# Side-chain chemistry at an antibody interface with SdhE

The site on the FAD assembly factor SdhE posed a problem of mixed chemistry. Acidic and basic side chains lay close together among hydrophobic patches and loops with exposed backbone, so a group suited to one target residue could be at odds with its neighbor. An antibody Fv was modelled against this surface, and each new design was compared with the working design, the best found up to that point. All structures and binding effects described here were predicted by computation and may be mistaken.

Target sequence: MTGLILSSAELDPRRRRILFRCWHRGIREMDLILGQFAEAEIAQMDEATLDELERIMSEEDQDLVKYITGASPVPAHLQTPLFERIAACRPDFSPVTLEGLGRSE

Starting antibody: VH: QVQLVQSGAEVKKPGASVKVSCKASGYTFTDYYIHWVRQAPGQRLEWMGDIYNLLGTTGYNQKFKGRVTITRDTSASTAYMELSSLRSEDTAVYYCARYREYALDSWGQGTLVTVSS VL: DIVMTQSPLSLPVTPGEPASISCRSRQSLVDVFGLNYLAWYLQKPGQSPQLLIYKVSNRASGVPDRFSGSGSGTDFTLKISRVEAEDVGVYYCFQDKGIPFTFGGGTKLEIK

Numbering runs sequentially along each chain. Antibody residues are labelled heavy-chain or light-chain, and all others belong to the target.

## The two variable domains at the site

The first design changed heavy-chain histidine 35 to asparagine, leucine 55 to tyrosine and tyrosine 102 to glutamine, together with light-chain lysine 97 to arginine. It was far less likely to bind, by the model. Heavy-chain Leu55 had rested against Glu29, Val65 and Phe93, while heavy-chain Tyr102 and light-chain Lys97 had hydrogen-bonded to the backbones of His24 and Arg103, respectively. The variant could not be placed reliably on the target, and no single change could be blamed.

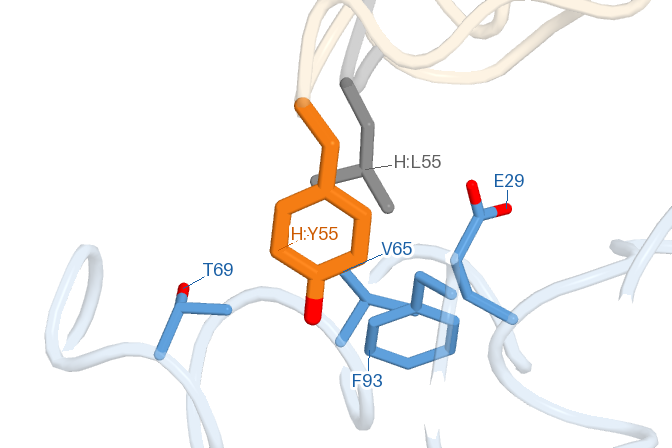
Heavy-chain leucine 55 to tyrosine near Glu29, Val65, Thr69 and Phe93, with the old side chain gray, the new one orange and target residues blue. Only one of the repeated predictions is pictured each time, with dashes for its possible hydrogen bonds; the text counts only contacts that most of the models share.

Made alone, the change of light-chain lysine 97 to arginine left the ranking about the same. The arginine hydrogen-bonded to the backbones of Arg103 and Ser104 and formed a salt bridge with Glu105, yet these contacts brought no net gain. It was not kept, although it now seemed an unlikely sole cause of the preceding loss.

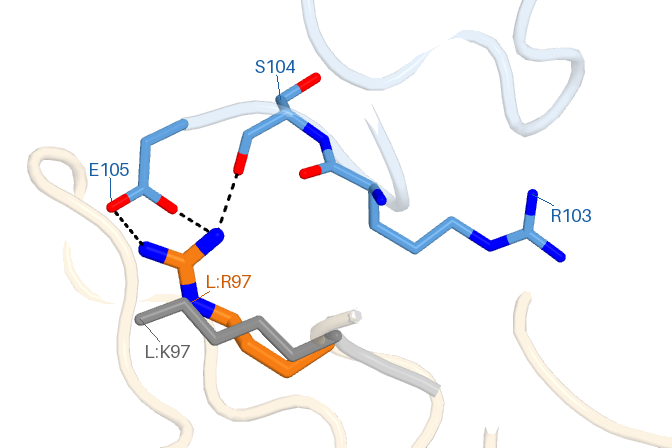
Light-chain lysine 97 to arginine, beside Arg103, Ser104 and Glu105.

Another design changed heavy-chain tyrosine 33 to glutamine, tyrosine 52 to threonine and tyrosine 99 to methionine, with light-chain phenylalanine 101 to aspartate. The predicted effect was strongly negative. The three tyrosines had between them engaged Ile27, Arg28, Glu29 and Arg103, and the phenylalanine had grazed Arg28. No dependable binding arrangement emerged, perhaps because so much aromatic surface had been removed at once.

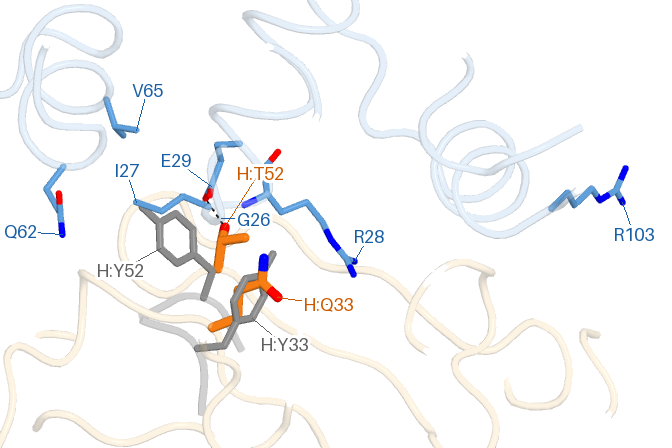
Heavy-chain tyrosine 33 to glutamine and tyrosine 52 to threonine, around Ile27, Arg28 and Glu29.

## Light-chain CDR1 and the edge of the site

Changing light-chain valine 32 to arginine was predicted to improve binding. The valine had touched Leu6 and shared a backbone hydrogen bond with Glu105. The arginine lay along Glu105 and reached Glu39 to form a salt bridge, suggesting that a long, positive side chain suited this acidic edge. This became the working design.

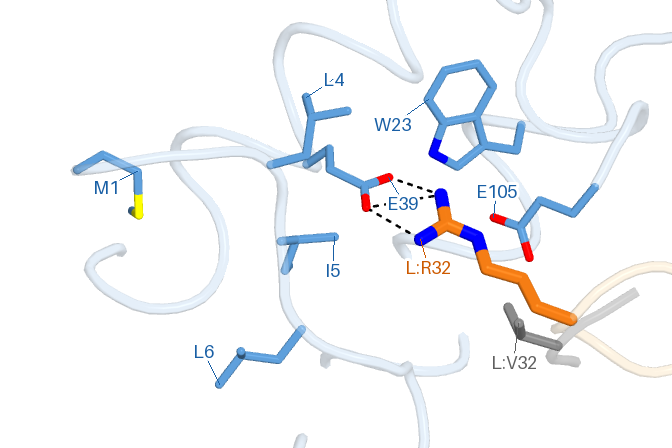
Light-chain valine 32 to arginine, with Leu6, Glu39 and Glu105.

## The heavy chain around Arg28 and Glu29

With heavy-chain aspartate 50 changed to alanine, the design ranked worse. The salt bridge to Arg28 disappeared, leaving only a faint contact with Leu98, and heavy-chain Tyr33 no longer lay against Arg28. The carboxylate had probably both balanced the arginine's charge and held it in place.

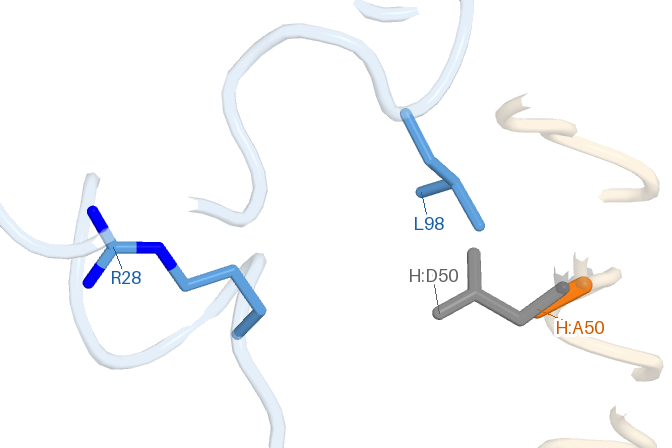
Heavy-chain aspartate 50 to alanine, near Arg28 and Leu98.

The change of heavy-chain threonine 57 to valine was predicted to impair binding. Valine preserved the contact with Phe93 but could not hydrogen-bond to Glu29. Because the two side chains are nearly the same shape, the comparison pointed to the threonine hydroxyl as the useful feature.

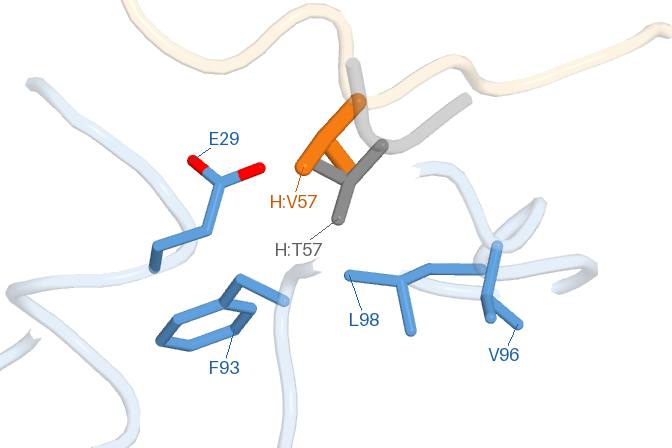
Heavy-chain threonine 57 to valine, near Glu29 and Phe93.

For heavy-chain tyrosine 33 to histidine, the predicted effect was positive. Histidine retained the contacts with Ile27 and Arg28 and the hydrogen bond to Glu29, though not the one to the Arg28 backbone. Elsewhere, heavy-chain Thr57 settled against Glu29 and light-chain Asp96 formed a salt bridge with Arg103. The smaller ring may have let the interface seat more comfortably, and it was carried forward.

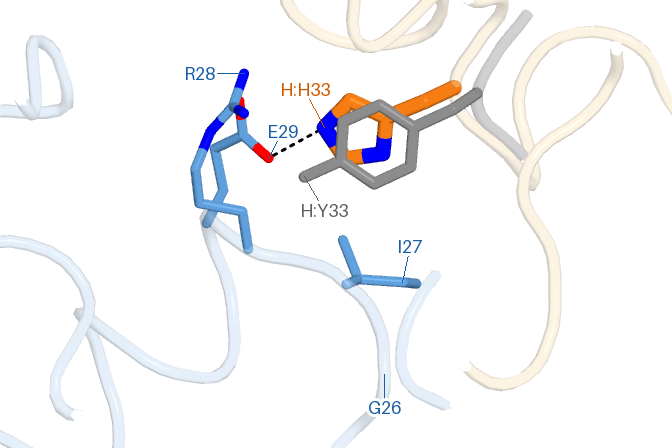
Heavy-chain tyrosine 33 to histidine, beside Ile27, Arg28 and Glu29.

A design pairing heavy-chain tyrosine 52 to leucine with light-chain leucine 35 to aspartate ranked far worse. The new leucine still touched Ile27 and Glu29 but fell short of Val65, and neighboring heavy-chain residues lost contacts with Ile27 and Val65. The aspartate remained against Phe20 and His24, putting a charge beside a hydrophobic ring. Either the thinner packing or the cost of shielding that charge from water could have been responsible.

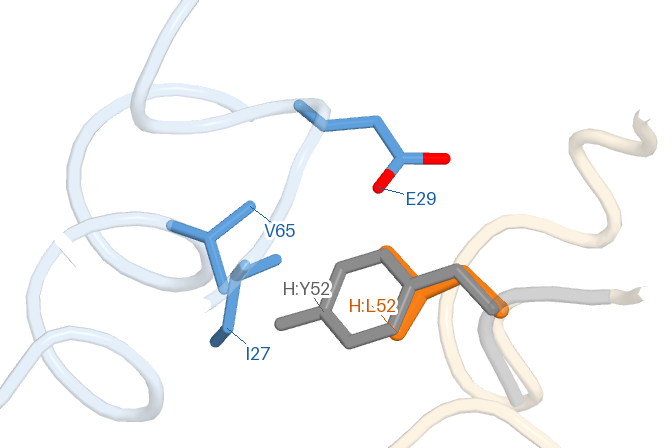
Heavy-chain tyrosine 52 to leucine, with Ile27, Glu29 and Val65.

## The light chain between His24 and Arg103

Changing light-chain lysine 97 to tryptophan made the design less likely to bind, by the model. Lysine had lain against Arg103, whereas tryptophan also covered Ser104 and made a backbone hydrogen bond with Arg103. However, light-chain Asp96 lost its salt bridge to Arg103, and heavy-chain Tyr102 left Gly26. The bulky, uncharged ring may have disturbed more than it added.

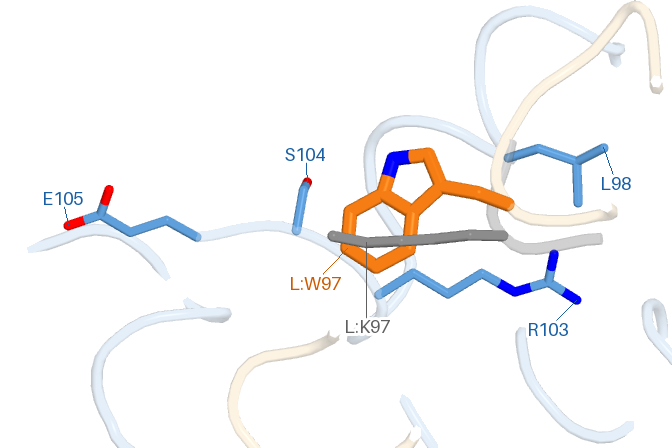
Light-chain lysine 97 to tryptophan, near Arg103, Ser104 and Glu105.

The joint change of light-chain tyrosine 37 to phenylalanine and phenylalanine 101 to tyrosine ranked better, and both entered the working design. Light-chain Phe37 stayed against Arg103 but gave up the hydrogen bond to His24, while the ring at light-chain position 101 traded a marginal contact with Leu101 for one with Arg28. The salt bridge from light-chain Asp96 to Arg103 was also lost, so the contacts did not explain the gain.

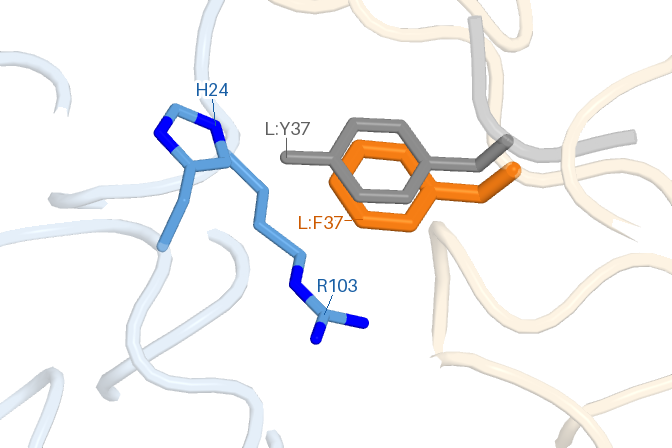
Light-chain tyrosine 37 to phenylalanine, with His24 and Arg103.

Heavy-chain glycine 59 to tyrosine, combined with light-chain aspartate 31 to arginine, was predicted to impair binding severely. Where glycine had only brushed Arg28, tyrosine met Arg28 and Leu98 and hydrogen-bonded to the Phe93 backbone, but heavy-chain Thr57 lost touch with Phe93. The arginine abandoned the aspartate's hydrogen bond to His24 and its contact with Arg103, lying instead by Leu101 and Gly102. Crowding and charge reversal near Arg103 were both plausible causes.

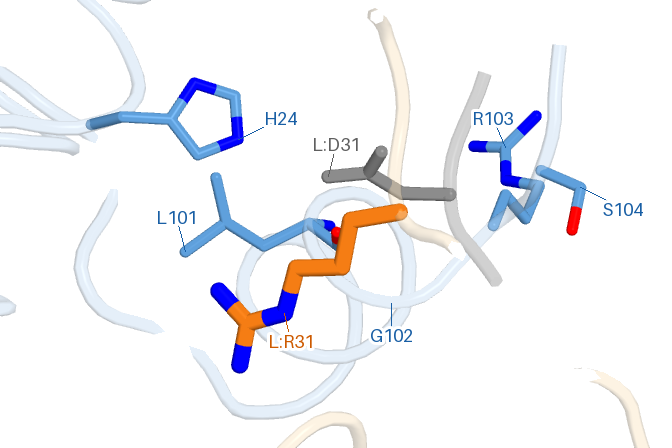
Light-chain aspartate 31 to arginine, among His24, Leu101, Gly102 and Arg103.

## Contacts across the heavy and light chains

When heavy-chain histidine 33 was changed to lysine, the predicted effect was large and negative. Lysine formed a salt bridge with Glu29, but it brought a positive charge close to Arg28 and lost the ring's packing against Ile27 and Arg28. A flat, largely neutral hydrogen-bonding group apparently suited these adjacent opposite charges better.

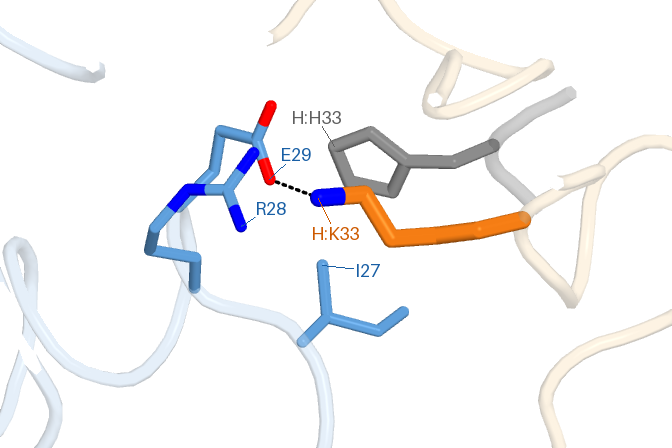
Heavy-chain histidine 33 to lysine, beside Ile27, Arg28 and Glu29.

One design changed light-chain arginine 32 to serine, phenylalanine 37 to glycine, aspartate 96 to serine and isoleucine 99 to valine. By the model, it was much less likely to bind. The original residues had supplied the salt bridge to Glu39, packing and a backbone hydrogen bond at Arg103, and a contact with Pro95. With all of them shortened, the model found no trustworthy placement, and their contributions could not be separated.

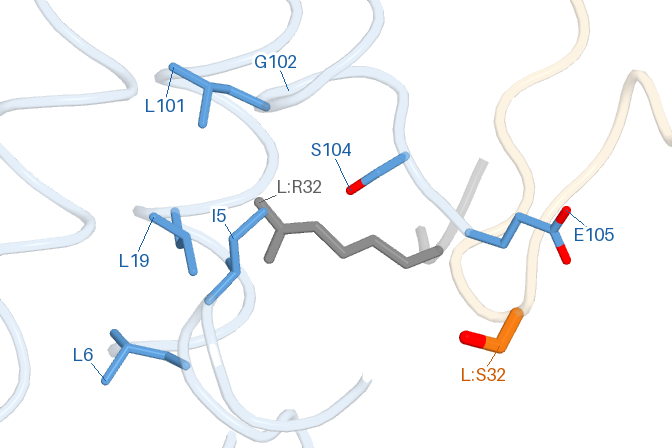
Light-chain arginine 32 to serine, laid onto the earlier design's pose near Leu6, Ser104 and Glu105.

The combination of heavy-chain aspartate 50 to threonine, leucine 55 to tryptophan and tyrosine 102 to aspartate with light-chain isoleucine 99 to leucine ranked much worse. Tryptophan extended the contacts at Glu29 and Val65 to Ile33, Thr69 and Phe93, and the light-chain leucine kept Pro95. However, the salt bridge to Arg28 was gone, as were the tyrosine's hydrogen bond to the His24 backbone and its close contact with Gly26. These losses probably outweighed any benefit from the larger hydrophobic surface.

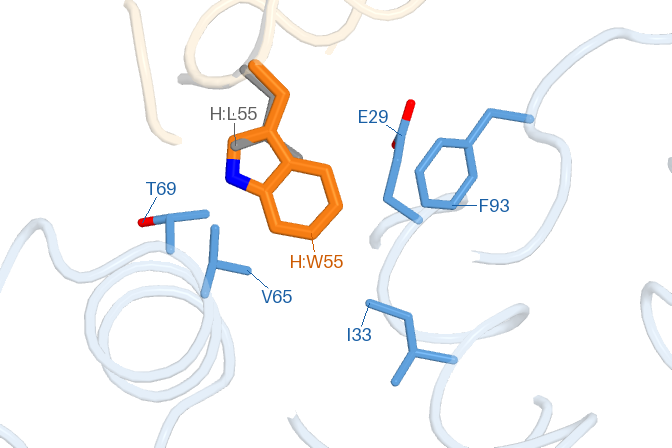
Heavy-chain leucine 55 to tryptophan, among Glu29, Ile33, Val65, Thr69 and Phe93.

Changing heavy-chain tyrosine 32 to serine had a negative predicted effect. The tyrosine had only skimmed Gln62, and serine made no lasting contact, while polar contacts with Arg103 and Glu105 appeared elsewhere. The contacts left this result unexplained, although the ring may have supported the shape of its own loop.

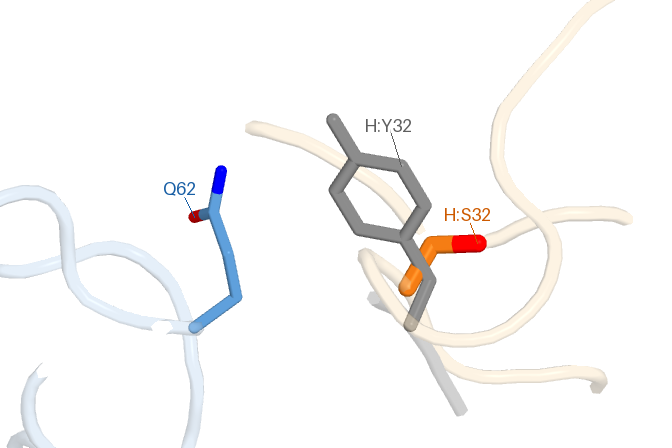
Heavy-chain tyrosine 32 to serine, near Gln62.

## The CDR3 loops and the target's C-terminal tail

A further design changed heavy-chain tyrosine 99 to glutamate, along with light-chain leucine 35 to methionine, lysine 97 to arginine and glycine 98 to glutamine. It was more likely to bind, by the model. Glutamate replaced glancing contacts with a salt bridge to Arg103, and methionine reached Phe20 as well as His24. Arginine bonded to the Arg103 backbone and paired with Glu105, while glutamine lay against Gly100 and Gly102, where glycine had made no stable contact.

Together, the changes appeared to match the tail's charges and exposed backbone, and all were carried forward. None could be credited individually, and the arginine had earlier been neutral on its own.

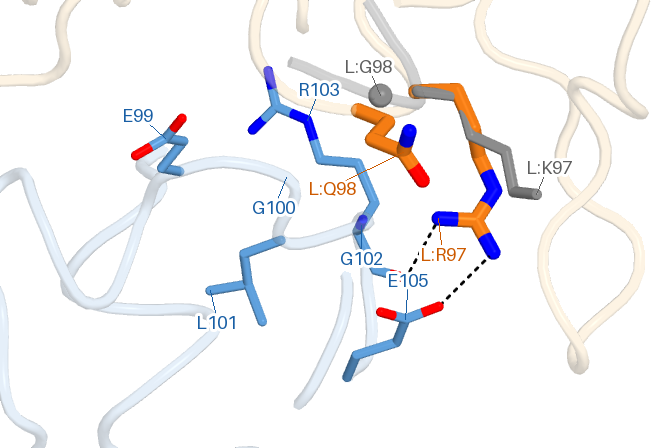
Light-chain lysine 97 to arginine and glycine 98 to glutamine, along Gly100, Gly102, Arg103 and Glu105.

## Heavy-chain CDR2 beside Glu29

The design with heavy-chain threonine 57 changed to aspartate ranked worse. Aspartate gained a salt bridge with Arg28, but lost the hydrogen bond to Glu29 and the contact with Phe93, and placed its negative charge next to Glu29. As with valine, the result suggested that this position needed a hydrogen-bond donor for the glutamate.

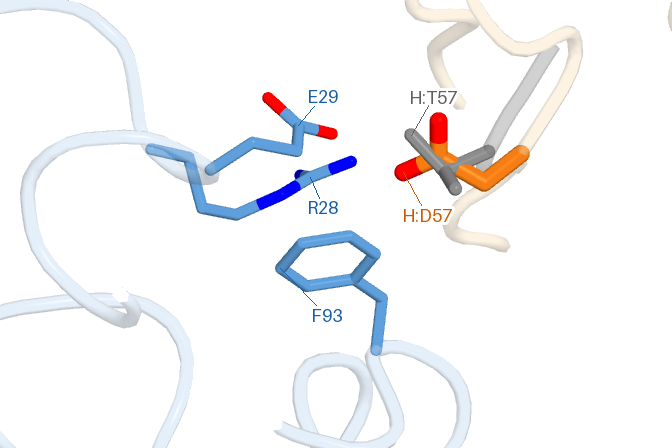
Heavy-chain threonine 57 to aspartate, with Arg28, Glu29 and Phe93.

Changing heavy-chain tyrosine 52 to threonine together with heavy-chain threonine 58 to valine was predicted to impair binding greatly. The new threonine touched Arg28 and hydrogen-bonded to Glu29, but no longer reached Ile27 or Val65, and heavy-chain His33 lost its own bond to Glu29. The valine kept the same faint contacts as its predecessor. Loss of the ring was therefore the likelier cause, though it was never tested alone.

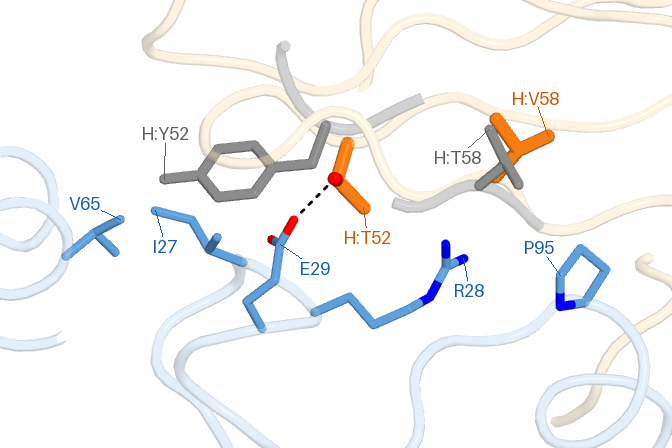
Heavy-chain tyrosine 52 to threonine and threonine 58 to valine, near Ile27, Arg28, Glu29, Val65 and Pro95.

## What the target favored

The best design overall carried heavy-chain His33 and Glu99 with light-chain Arg32, Met35, Phe37, Arg97, Gln98 and Tyr101. It ranked far better than the starting antibody, and its interface was predicted with confidence.

Final antibody: VH: QVQLVQSGAEVKKPGASVKVSCKASGYTFTDYHIHWVRQAPGQRLEWMGDIYNLLGTTGYNQKFKGRVTITRDTSASTAYMELSSLRSEDTAVYYCAREREYALDSWGQGTLVTVSS VL: DIVMTQSPLSLPVTPGEPASISCRSRQSLVDRFGMNFLAWYLQKPGQSPQLLIYKVSNRASGVPDRFSGSGSGTDFTLKISRVEAEDVGVYYCFQDRQIPYTFGGGTKLEIK

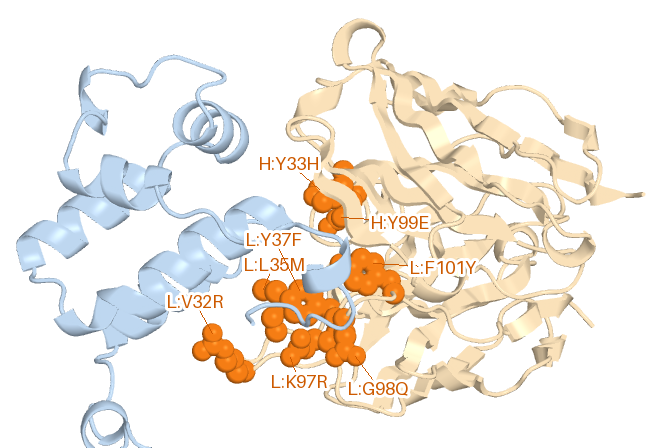
The final complex, with the target pale blue, the antibody pale orange and side chains that differ from the start as orange spheres.

Around Arg28 and Glu29, the predictions favored an acid at heavy-chain position 50 to pair with the arginine, a compact polar ring at 33 and a small hydroxyl side chain at 57 to hydrogen-bond with the glutamate. Heavy-chain Tyr52, Leu54 and Leu55 covered the hydrophobic surface around Val65, and heavy-chain Tyr102 bonded to the backbone of Arg25 and Gly26.

On the other side, the predictions favored a long, basic side chain at light-chain position 32, within reach of Glu39. In the best design, hydrophobic light-chain Phe33 and Met35 covered Phe20 and His24, and light-chain Asp31 hydrogen-bonded to His24 and Ser104. Arg103 was held by the acids heavy-chain Glu99 and light-chain Asp96 and by aromatic light-chain Phe37 and Tyr101, while light-chain Arg97, Gln98 and Ile99 followed the tail. Support for most of these positions came from grouped changes or modelled contacts alone.

The predictions disfavored stripping aromatic rings from heavy-chain positions 32, 52 and 102, with only the first tested alone, and placing tryptophan at light-chain position 97. They also disfavored leaving Arg28 without its acidic partner, or gaining a salt bridge to either Arg28 or Glu29 at the price of a like charge beside the other.